# Reading an Interface: A Minibinder on an RNA Methyltransferase

The target is an RNA methyltransferase from the FCB group of bacteria, an enzyme that attaches methyl groups to RNA. The chain used here may be one domain of it.

Target sequence: MNISTPGYFGIGIECCKTWTNYGTLWRTAHILGASFVFLIGKKFQKSFTDTSKAWRSIPTYSYETVEDLYKNLPYSCPLIGIEMTDDAQPLETFTHPQQACYLLGSEDHGLSKKALELCHRKIRLRGEQSMNVAVAGSILMYHRIMQRSPISVDHEKK

The binder is a minibinder of 84 residues, and it is the first working design.

Starting design: QKRFTFTQKQKDKFKQLMKLLFKDEFFDDKDDDDDLDEVYKFLGDDDFQDLIDDFFSRVDNGKFVKDFYNFMKKFYERFRARRQ

The two are predicted to dock like this:
Amino acid sequence: MNISTPGYFGIGIECCKTWTNYGTLWRTAHILGASFVFLIGKKFQKSFTDTSKAWRSIPTYSYETVEDLYKNLPYSCPLIGIEMTDDAQPLETFTHPQQACYLLGSEDHGLSKKALELCHRKIRLRGEQSMNVAVAGSILMYHRIMQRSPISVDHEKK
Amino acid sequence: QKRFTFTQKQKDKFKQLMKLLFKDEFFDDKDDDDDLDEVYKFLGDDDFQDLIDDFFSRVDNGKFVKDFYNFMKKFYERFRARRQ
């Protein structure tokens, strides 16, 4: 029995002109129990799908715009934007909801103004250095797992 | 402040995550078996376990993002020092 479930969540990137290494993010999302992954403004290339087993294990979506994502959010699933600036609520004080859709911005430009307007909530991930999206996503998702795990898991399942 | 005791499953997930991030951040997509063997050897080392223990001891200080990133830096620095 798996009693340490992270709940239902998805994670994805609002892409821009600059290439973003979403492959690592996708693999970390799989390890950390994401229910879906997505891209905005780019489509997954079909040649990637022929060789990676990790992406076949998770529903993968492409949306043209953040508005398309917003219209297709699962029921009771807030859109939560992730920023690297100091303007948003710190991750450390954020309470992850039962269902969540996490939206990362590109490494070069962050989230668009439209994306920020549509986000129900926003989290700050500000470190000492800039982070690639896979590291940012890993920090976010692992924090969710720790926060949503039972406190007394050390003493077995009993 | 309250202390947490983490399950082995949570620690194992953290190790899996670090293995993936470290491989992709510091090695080519075309894996070299020798490089992966070195990472696996280090991941089983007491030095790595000390880094893990230090990281999890900090979960209640409100600096999770900084501590996560600093763990990755310390991991990389110790891995490089060991290869020399």
């Amino acid at each position: 029995m798996n009693i340490s479930t992270p709940g239902y969540f998805g994670i994805g990137i609002e892409c821009c002109k600059t290439w973003t290494n979403y492959g690592t993010l996708w693999r970390t999302a799989h390890i950390l129990g994401a229910s879906f992954v997505f891209l905005i403004g780019k489509k997954f290339q079909k040649s990637f799908t022929d060789t990676s087993k990790a992406w076949r294990s998770i529903p993968t979506y492409s949306y043209e715009t953040v508005e398309d994502l917003y219209k297709n959010l699962p029921y009771s699933c807030p859109l939560i934007g992730i920023e690297m600036t100091d303007d948003a609520q710190p991750l450390e004080t954020f309470t992850h909801p039962q269902q969540a859709c996490y939206l990362l911005g590109s490494e070069d430009h962050g989230l668009s103004k439209k994306a920020l307007e549509l986000c129900h909530r926003k989290i700050r991930l500000r470190g000492e250095q800039s982070m690639n999206v896979a590291v940012a996503g890993s920090i976010l998702m692992y924090h969710r797992i720790m926060q949503r795990s039972p406190i007394s898991v050390d003493h077995e399942k009993k | 402040q309250k202390r947490f005791t983490f399950t082995q499953k949570q620690k194992d997930k953290f190790k899996q995550l670090m293995k993936l991030l470290f491989k992709d951040e510091f090695f080519d997509d075309k894996d070299d078996d020798d490089d992966l063997d070195e990472v696996y050897k280090f991941l089983g080392d007491d030095d790595f376990q000390d880094l893990i223990d230090d990281f999890f001891s900090r979960v209640d200080n409100g600096k999770f993002v900084k501590d996560f990133y600093n763990f990755m830096k310390k991991f990389y620095e110790r891995f490089r020092a060991r290869r020399q």

Every pose and every verdict on binding below comes from structure prediction; nothing has been measured at the bench.

In the modelled complex, the binder lays its first and last helices against two target helices, one running through T24, T28 and L32, the other from A134 to M146. From the binder's helix 1, L17, L20 and L21 press into the groove between them, F14 rests on Y142, and D24 forms a salt bridge with R27. Q10 and K13 add hydrogen bonds. From helix 4, F64, V65 and F68 cover I139 and its neighbors, and the backbones of F64 and V65 hydrogen-bond to E92. Near the binder's start, F4 meets I151 and F6 meets M146.

Each step below changes the working design and asks what follows. Try to answer before reading on.

## Step 1: V65T

V65 sits on helix 4, where its side chain packs against L91 and I139 of the target while its backbone hydrogen-bonds to E92. Threonine has nearly the same shape but carries a hydroxyl. What does the mutation V65T do?

Prediction: V65T is predicted to bind much worse, and the working design stays as it is. The model gives no reliable placement for T65, so its new contacts can't be read. A likely reason is that a polar group suits the oily surface of L91 and I139 less well than valine does.

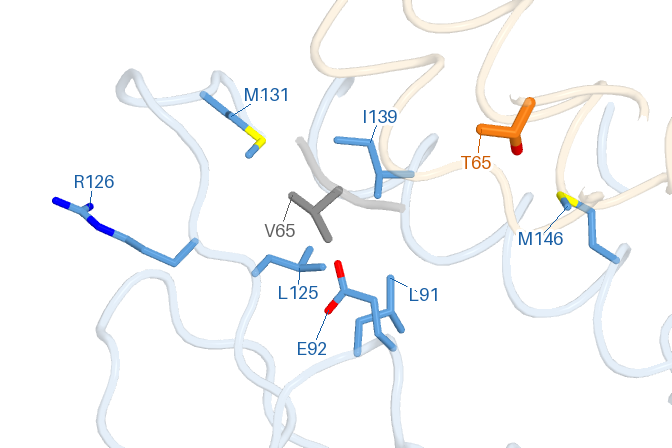
V65T laid onto the earlier design's pose, with the old side chain in gray, the new one in orange and target residues, including L91, E92 and I139, in blue. These views use one predicted model apiece and draw its polar contacts as dashes; the description keeps to bonds found in a majority of the models.

## Step 2: F4Y

F4 lies in the loop before helix 1 and packs against the target's I151. Tyrosine keeps the ring and adds a hydroxyl. Does F4Y matter?

Prediction: the mutation is computed to be neutral, so the working design is kept. Y4 still packs on I151. Elsewhere, V65 picks up L125, while L21 loses A134 and M72 loses V135. The preserved ring probably explains why so little changes.

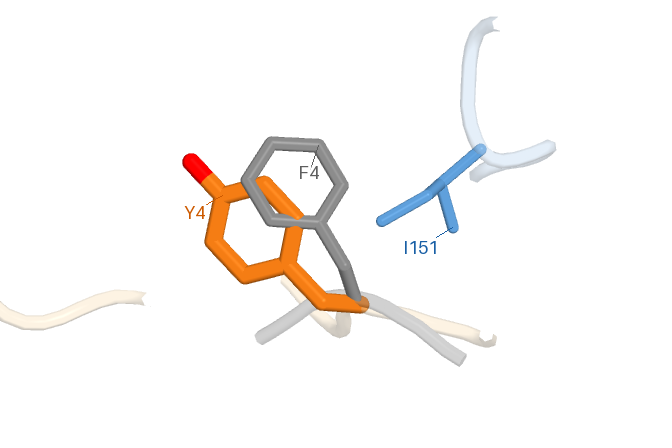
F4Y beside the target's I151.

## Step 3: F68L

F68, on helix 4, packs on S138, I139 and Y142 of the target. Leucine is also oily, but smaller and without a ring. Can it stand in?

Prediction: F68L underperforms the working design in silico by a wide margin and is not carried forward. No dependable pose emerges for L68. The inference is that this spot needs the breadth of an aromatic ring, not merely an oily side chain.

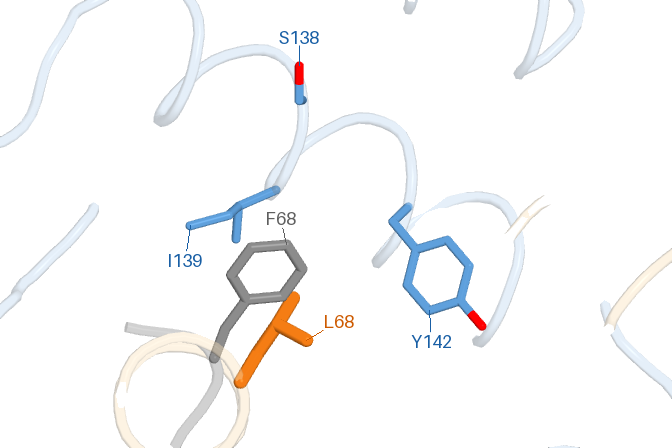
F68L near the target's S138, I139 and Y142.

## Step 4: K13F

K13 is on helix 1, and its side chain hydrogen-bonds to the backbone of the target's I31. K13F replaces a long charged chain with an oily ring, close to a surface that already holds several oily residues. Is that a gain?

Prediction: no, K13F is computed to be strongly unfavorable, and the working design stands. F13 does pack on T28, L32, S138 and Y142, but the whole pose shifts. Q10 loses its hydrogen bonds to Y142 and S149, and F6 leaves M146, although K2, Q10 and Q16 find new packing partners. The large ring probably makes room for itself at the expense of the original fit.

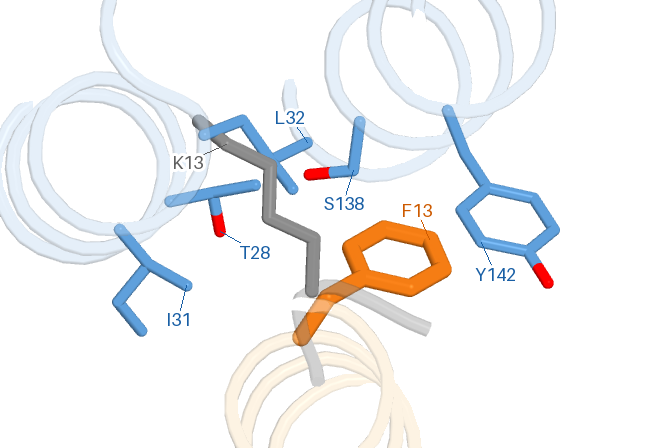
K13F, with the old binder laid onto the new pose, near the target's T28, I31, L32, S138 and Y142.

## Step 5: F14M

F14, one position along helix 1, packs against the target's Y142. Methionine is oily and flexible, but has no ring. How does F14M fare?

Prediction: it is predicted to be highly deleterious, and the working design is unchanged. M14 has no placement that can be trusted. The loss of an aromatic partner for Y142 is a plausible cause.

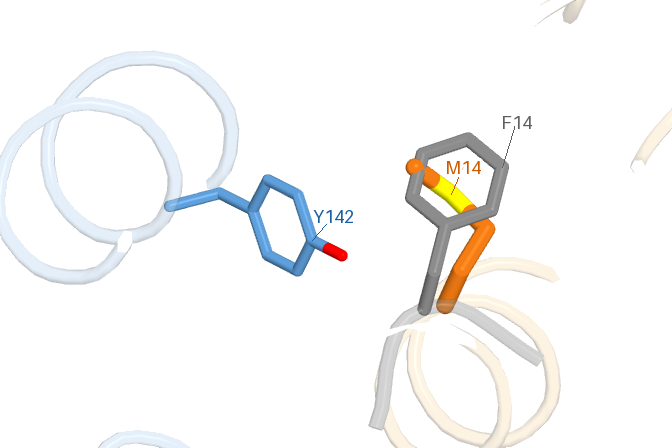
F14M beside the target's Y142.

## Step 6: K66S

K66 sits on helix 4 next to V65, yet in the working design it has no lasting contact with the target. K66S removes both its length and its charge. What is the cost?

Prediction: essentially none. K66S performs on a par with the working design in silico, which is retained. S66 only grazes E92 and R126. This fits a side chain that was contributing little in this pose.

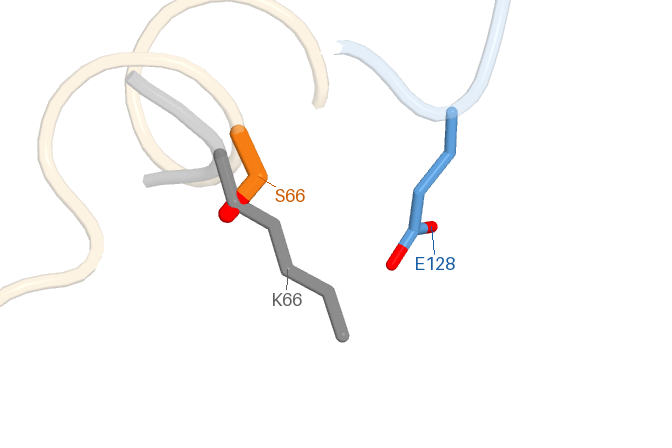
K66S near the target's E128.

## Step 7: L21A

L21 is on helix 1 and packs on T28, A134 and S138, bridging the two target helices. L21A trims it almost to the backbone. Does the interface tolerate that?

Prediction: L21A is predicted to bind far less well than the working design, which continues unchanged. The model offers no firm position for A21. Alanine is probably too small to fill the space leucine occupied.

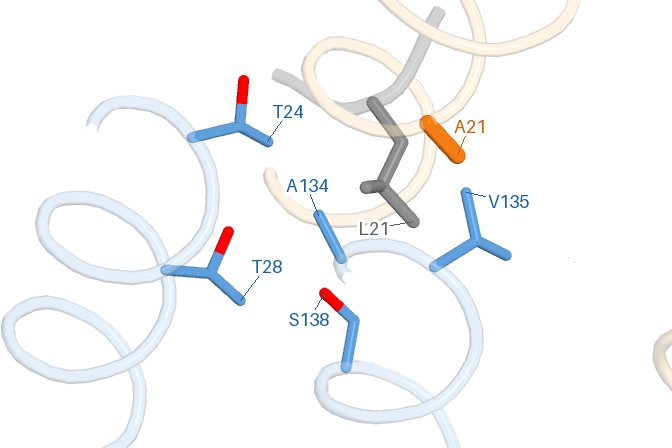
L21A near the target's T24, T28, A134, V135 and S138.

## Step 8: T7V

T7 belongs to the loop before helix 1 and makes no lasting contact with the target. T7V swaps its hydroxyl for a methyl group. Can a residue that touches nothing matter?

Prediction: apparently so, as T7V is computed to be unfavorable, though less severely than the worst changes so far. The working design is kept. V7 still touches nothing steadily. Around it, Q10 loses its hydrogen bond to S149, L17 loses S138 and L21 loses A134, while F6 gains S149 and F56 gains M146. Any effect must be indirect, and the contacts don't settle its cause.

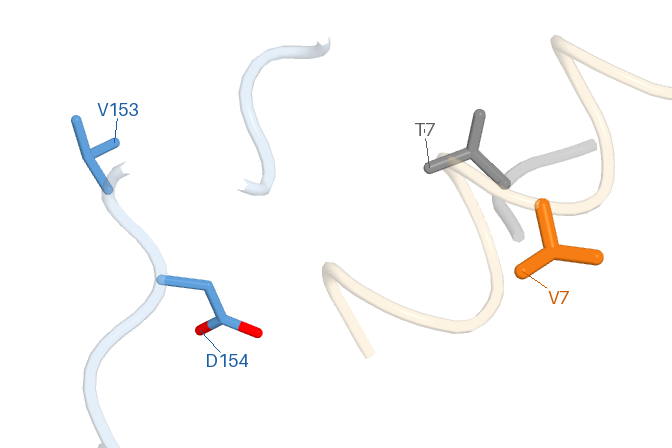
T7V near the target's V153 and D154.

## Step 9: K66I

K66, on helix 4, is still without a lasting target contact. This time the mutation is K66I, which puts an oily, branched side chain there. Does it find something to grip?

Prediction: K66I is predicted to be severely deleterious, leaving the working design in place. I66 has no trustworthy pose. Since serine is tolerated here, losing the charge alone is unlikely to be the problem; an oily side chain in a polar setting is the better suspect.

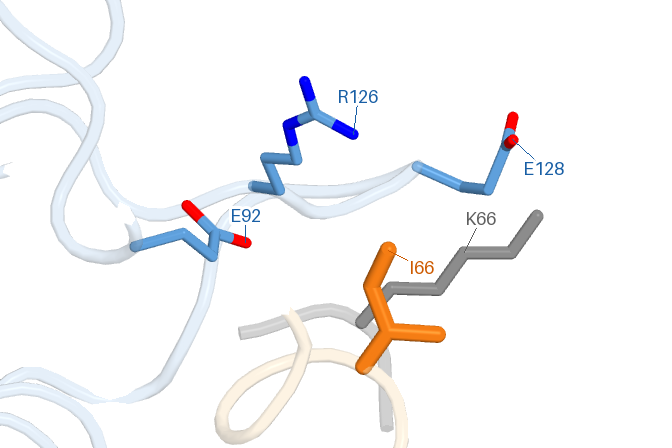
K66I near the target's E92, R126 and E128.

## Step 10: N61P

N61 lies in the loop leading into helix 4 and has no lasting contact with the target. N61P introduces proline, the residue with the most restricted backbone. Is that a risk or a benefit?

Prediction: N61P outperforms the working design in silico and becomes the new working design. P61 does no more than brush E92, so direct contact hardly explains the gain. Perhaps the stiffer loop helps hold helix 4 in place, but that is only an inference.

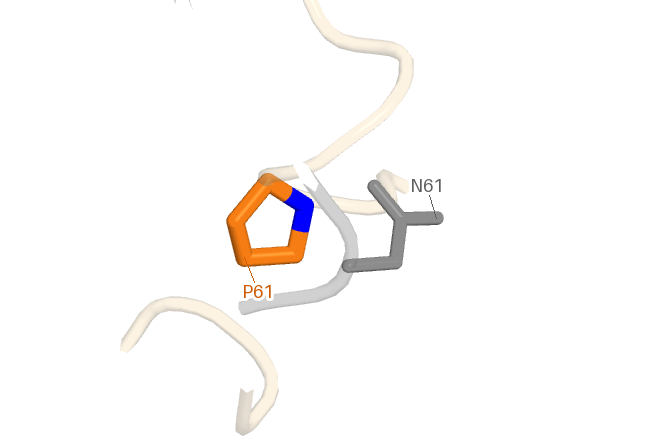
N61P, with no target residue close enough to be drawn.

## Step 11: Q10R

With N61P in place, attention returns to helix 1. Q10 hydrogen-bonds to S149, and its backbone hydrogen-bonds to Y142. Q10R brings a longer, positively charged side chain. Does the extra reach help?

Prediction: Q10R is predicted to bind much worse, so the design carrying N61P remains the working one. No confident position is found for R10. Its added bulk and charge probably don't suit a place where a neutral side chain fits.

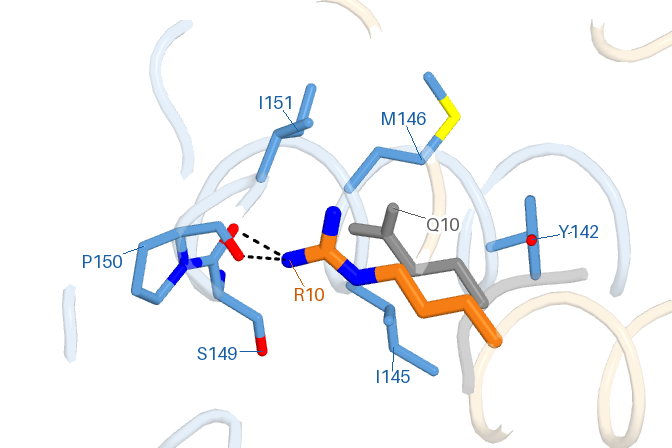
Q10R near the target's Y142, I145, M146, S149, P150 and I151.

## Step 12: K63Q

K63, in the loop just before helix 4, makes only glancing contact with the target's E92. K63Q removes the positive charge but keeps a polar chain. Does the nearby acid miss the lysine?

Prediction: it seems not, because K63Q is computed to be neutral. The working design is not replaced. Q63 grazes E92 just as lysine did, while packing elsewhere is reshuffled: F6 reaches Y142, Q10 reaches M146 and L21 reaches V135, but L21 leaves T28, F64 leaves M146 and F68 leaves S138. The charge at this position is probably of little consequence.

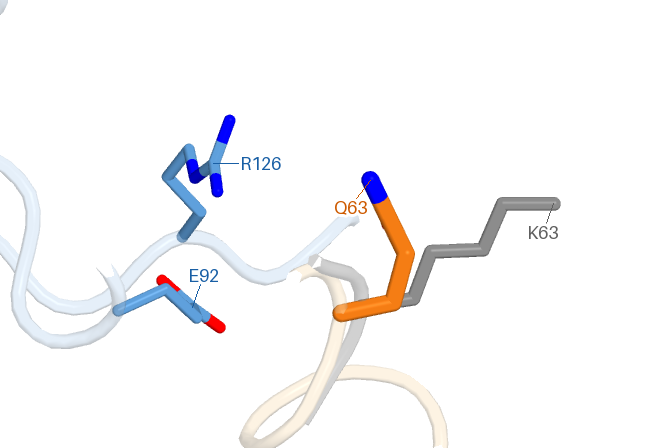
K63Q near the target's E92 and R126.

## Step 13: Y69Q

Y69 is on helix 4, beside F68, and has no lasting contact with the target. Y69Q exchanges a large ring for a slimmer side chain ending in an amide. What happens?

Prediction: Y69Q is predicted to be beneficial, and the working design now carries both N61P and Y69Q. Q69 hydrogen-bonds to the backbone of E128 and Q129 in a target loop. Nearby, V65 gains R126 and gives up its packing on E92; on helix 1, K13 gains L32 and L17 gains Y142. An amide is well suited to bonding with exposed backbone, which likely accounts for at least part of the improvement.

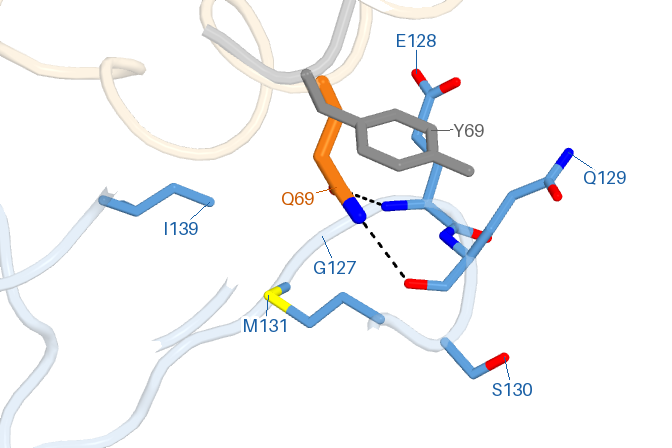
Y69Q near the target's G127, E128, Q129, S130, M131 and I139.

## Step 14: V65T

V65T is tried again, now on the updated background. Here V65 packs on L91, L125, R126 and I139, and its backbone still hydrogen-bonds to E92. Does the new setting change the answer?

Prediction: it doesn't. V65T is again computed to be strongly unfavorable, and the working design holds. This time T65 can be placed. It keeps the backbone bond, gains a further hydrogen bond to E92 and still packs on L125 and R126, but it no longer packs on L91 or I139. K13 also loses L32, and F68 loses S138. The extra hydrogen bond apparently doesn't repay the lost oily contact.

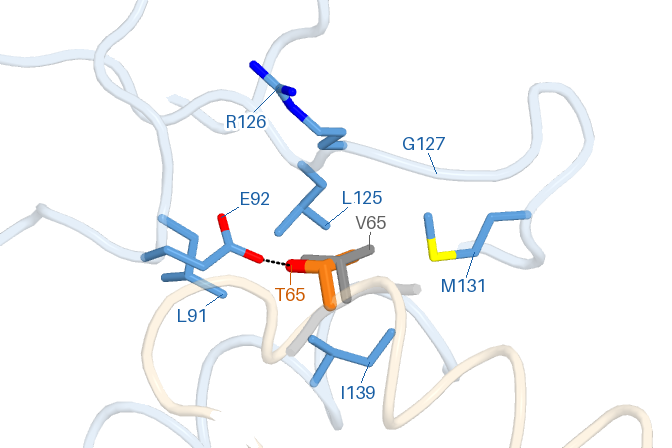
V65T near the target's L91, E92, L125, R126, G127, M131 and I139.

## Step 15: F14Y

F14, on helix 1, still packs on Y142. Unlike methionine, tyrosine keeps the ring and adds only a hydroxyl. Is the ring enough?

Prediction: F14Y is predicted to bind much worse, and the working design is unchanged. Y14 has no pose worth interpreting. Taken with F14M, this suggests that the position needs a ring without a polar group attached.

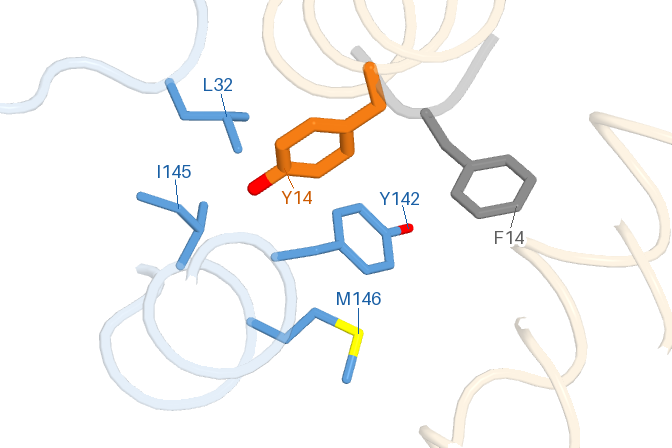
F14Y near the target's L32, Y142, I145 and M146.

## Step 16: F64L

F64, at the start of helix 4, packs on I139, Y142, H143 and M146, and its backbone hydrogen-bonds to E92. F64L keeps the oiliness but drops the ring. Is that acceptable?

Prediction: F64L greatly underperforms the working design in silico and is set aside. L64 can't be placed with confidence. Leucine is probably too small to cover the same patch.

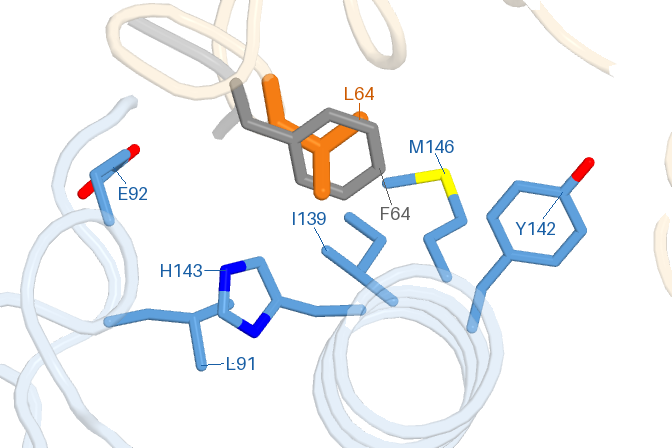
F64L near the target's L91, E92, I139, Y142, H143 and M146.

## Step 17: F68W

F68, on helix 4, now packs on S138 and I139. F68W offers an even larger ring system. Is bigger better?

Prediction: F68W comes out level with the working design, which therefore stays. W68 packs on S138 and I139 and also reaches Y142, but K13 loses L32 and L17 loses Y142. The new contact may simply be offset by those losses.

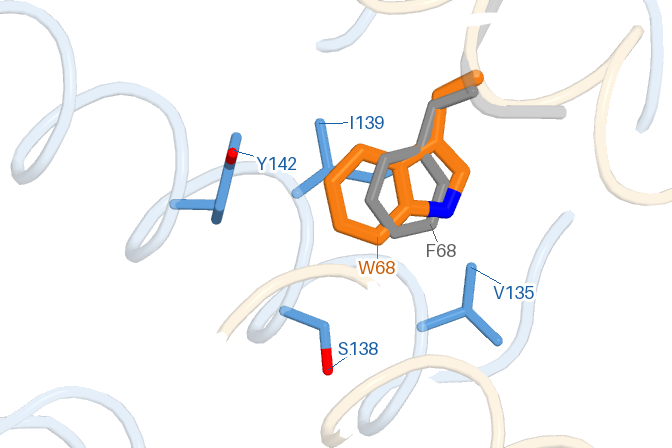
F68W near the target's V135, S138, I139 and Y142.

## The design that emerges

The best design overall is the starting one with N61P and Y69Q, and it is predicted to bind better than the start.

Final design: QKRFTFTQKQKDKFKQLMKLLFKDEFFDDKDDDDDLDEVYKFLGDDDFQDLIDDFFSRVDPGKFVKDFQNFMKKFYERFRARRQ

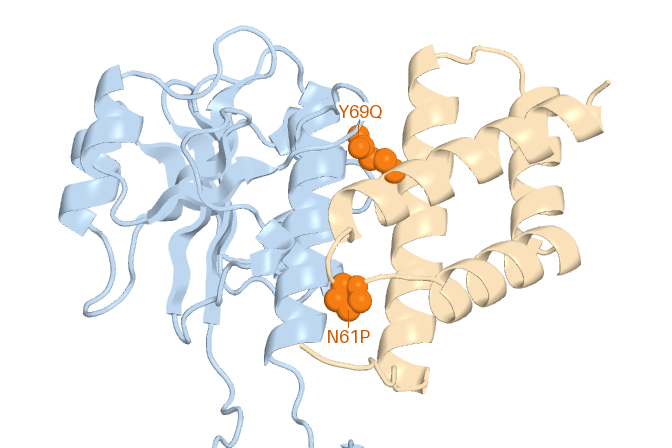
The whole final complex, with the target in pale blue, the binder in pale orange and the side chains that differ from the start as orange spheres.

## What this target wants from a binder

The predictions favor an oily, well-filled core against the two target helices. At position 14, which faces Y142, they favor phenylalanine over both methionine and tyrosine. Position 68 also calls for an aromatic ring: tryptophan matches phenylalanine, while leucine falls far behind. At 64, phenylalanine is favored over leucine, the only alternative tried. Position 21 needs more bulk than alanine, and 65 favors valine over threonine on both backgrounds tested. L17, L20 and D24 also make extensive or charged contacts in the model, but no mutation tests them.

Around that core, polar side chains do useful work. Q10 and K13 are best left alone, as the arginine and phenylalanine tried there are both predicted to be costly. Q69 is favored for its hydrogen bonds to the loop at E128 and Q129. Position 66 accepts serine but not isoleucine; in the final model, K66 forms a salt bridge with E128, a contact that was absent when those swaps were tried.

The edges are more forgiving in places. Position 4 accepts tyrosine and 63 accepts glutamine, with little predicted change. Proline at 61 is favored although it barely meets the target, and valine at 7 is disfavored for reasons the contacts leave open.

What the predictions advise against is shrinking or adding polarity to the oily core, putting an oily side chain at 66, and judging a mutation by the contacts it gains: K13F gains several and still loses the original fit.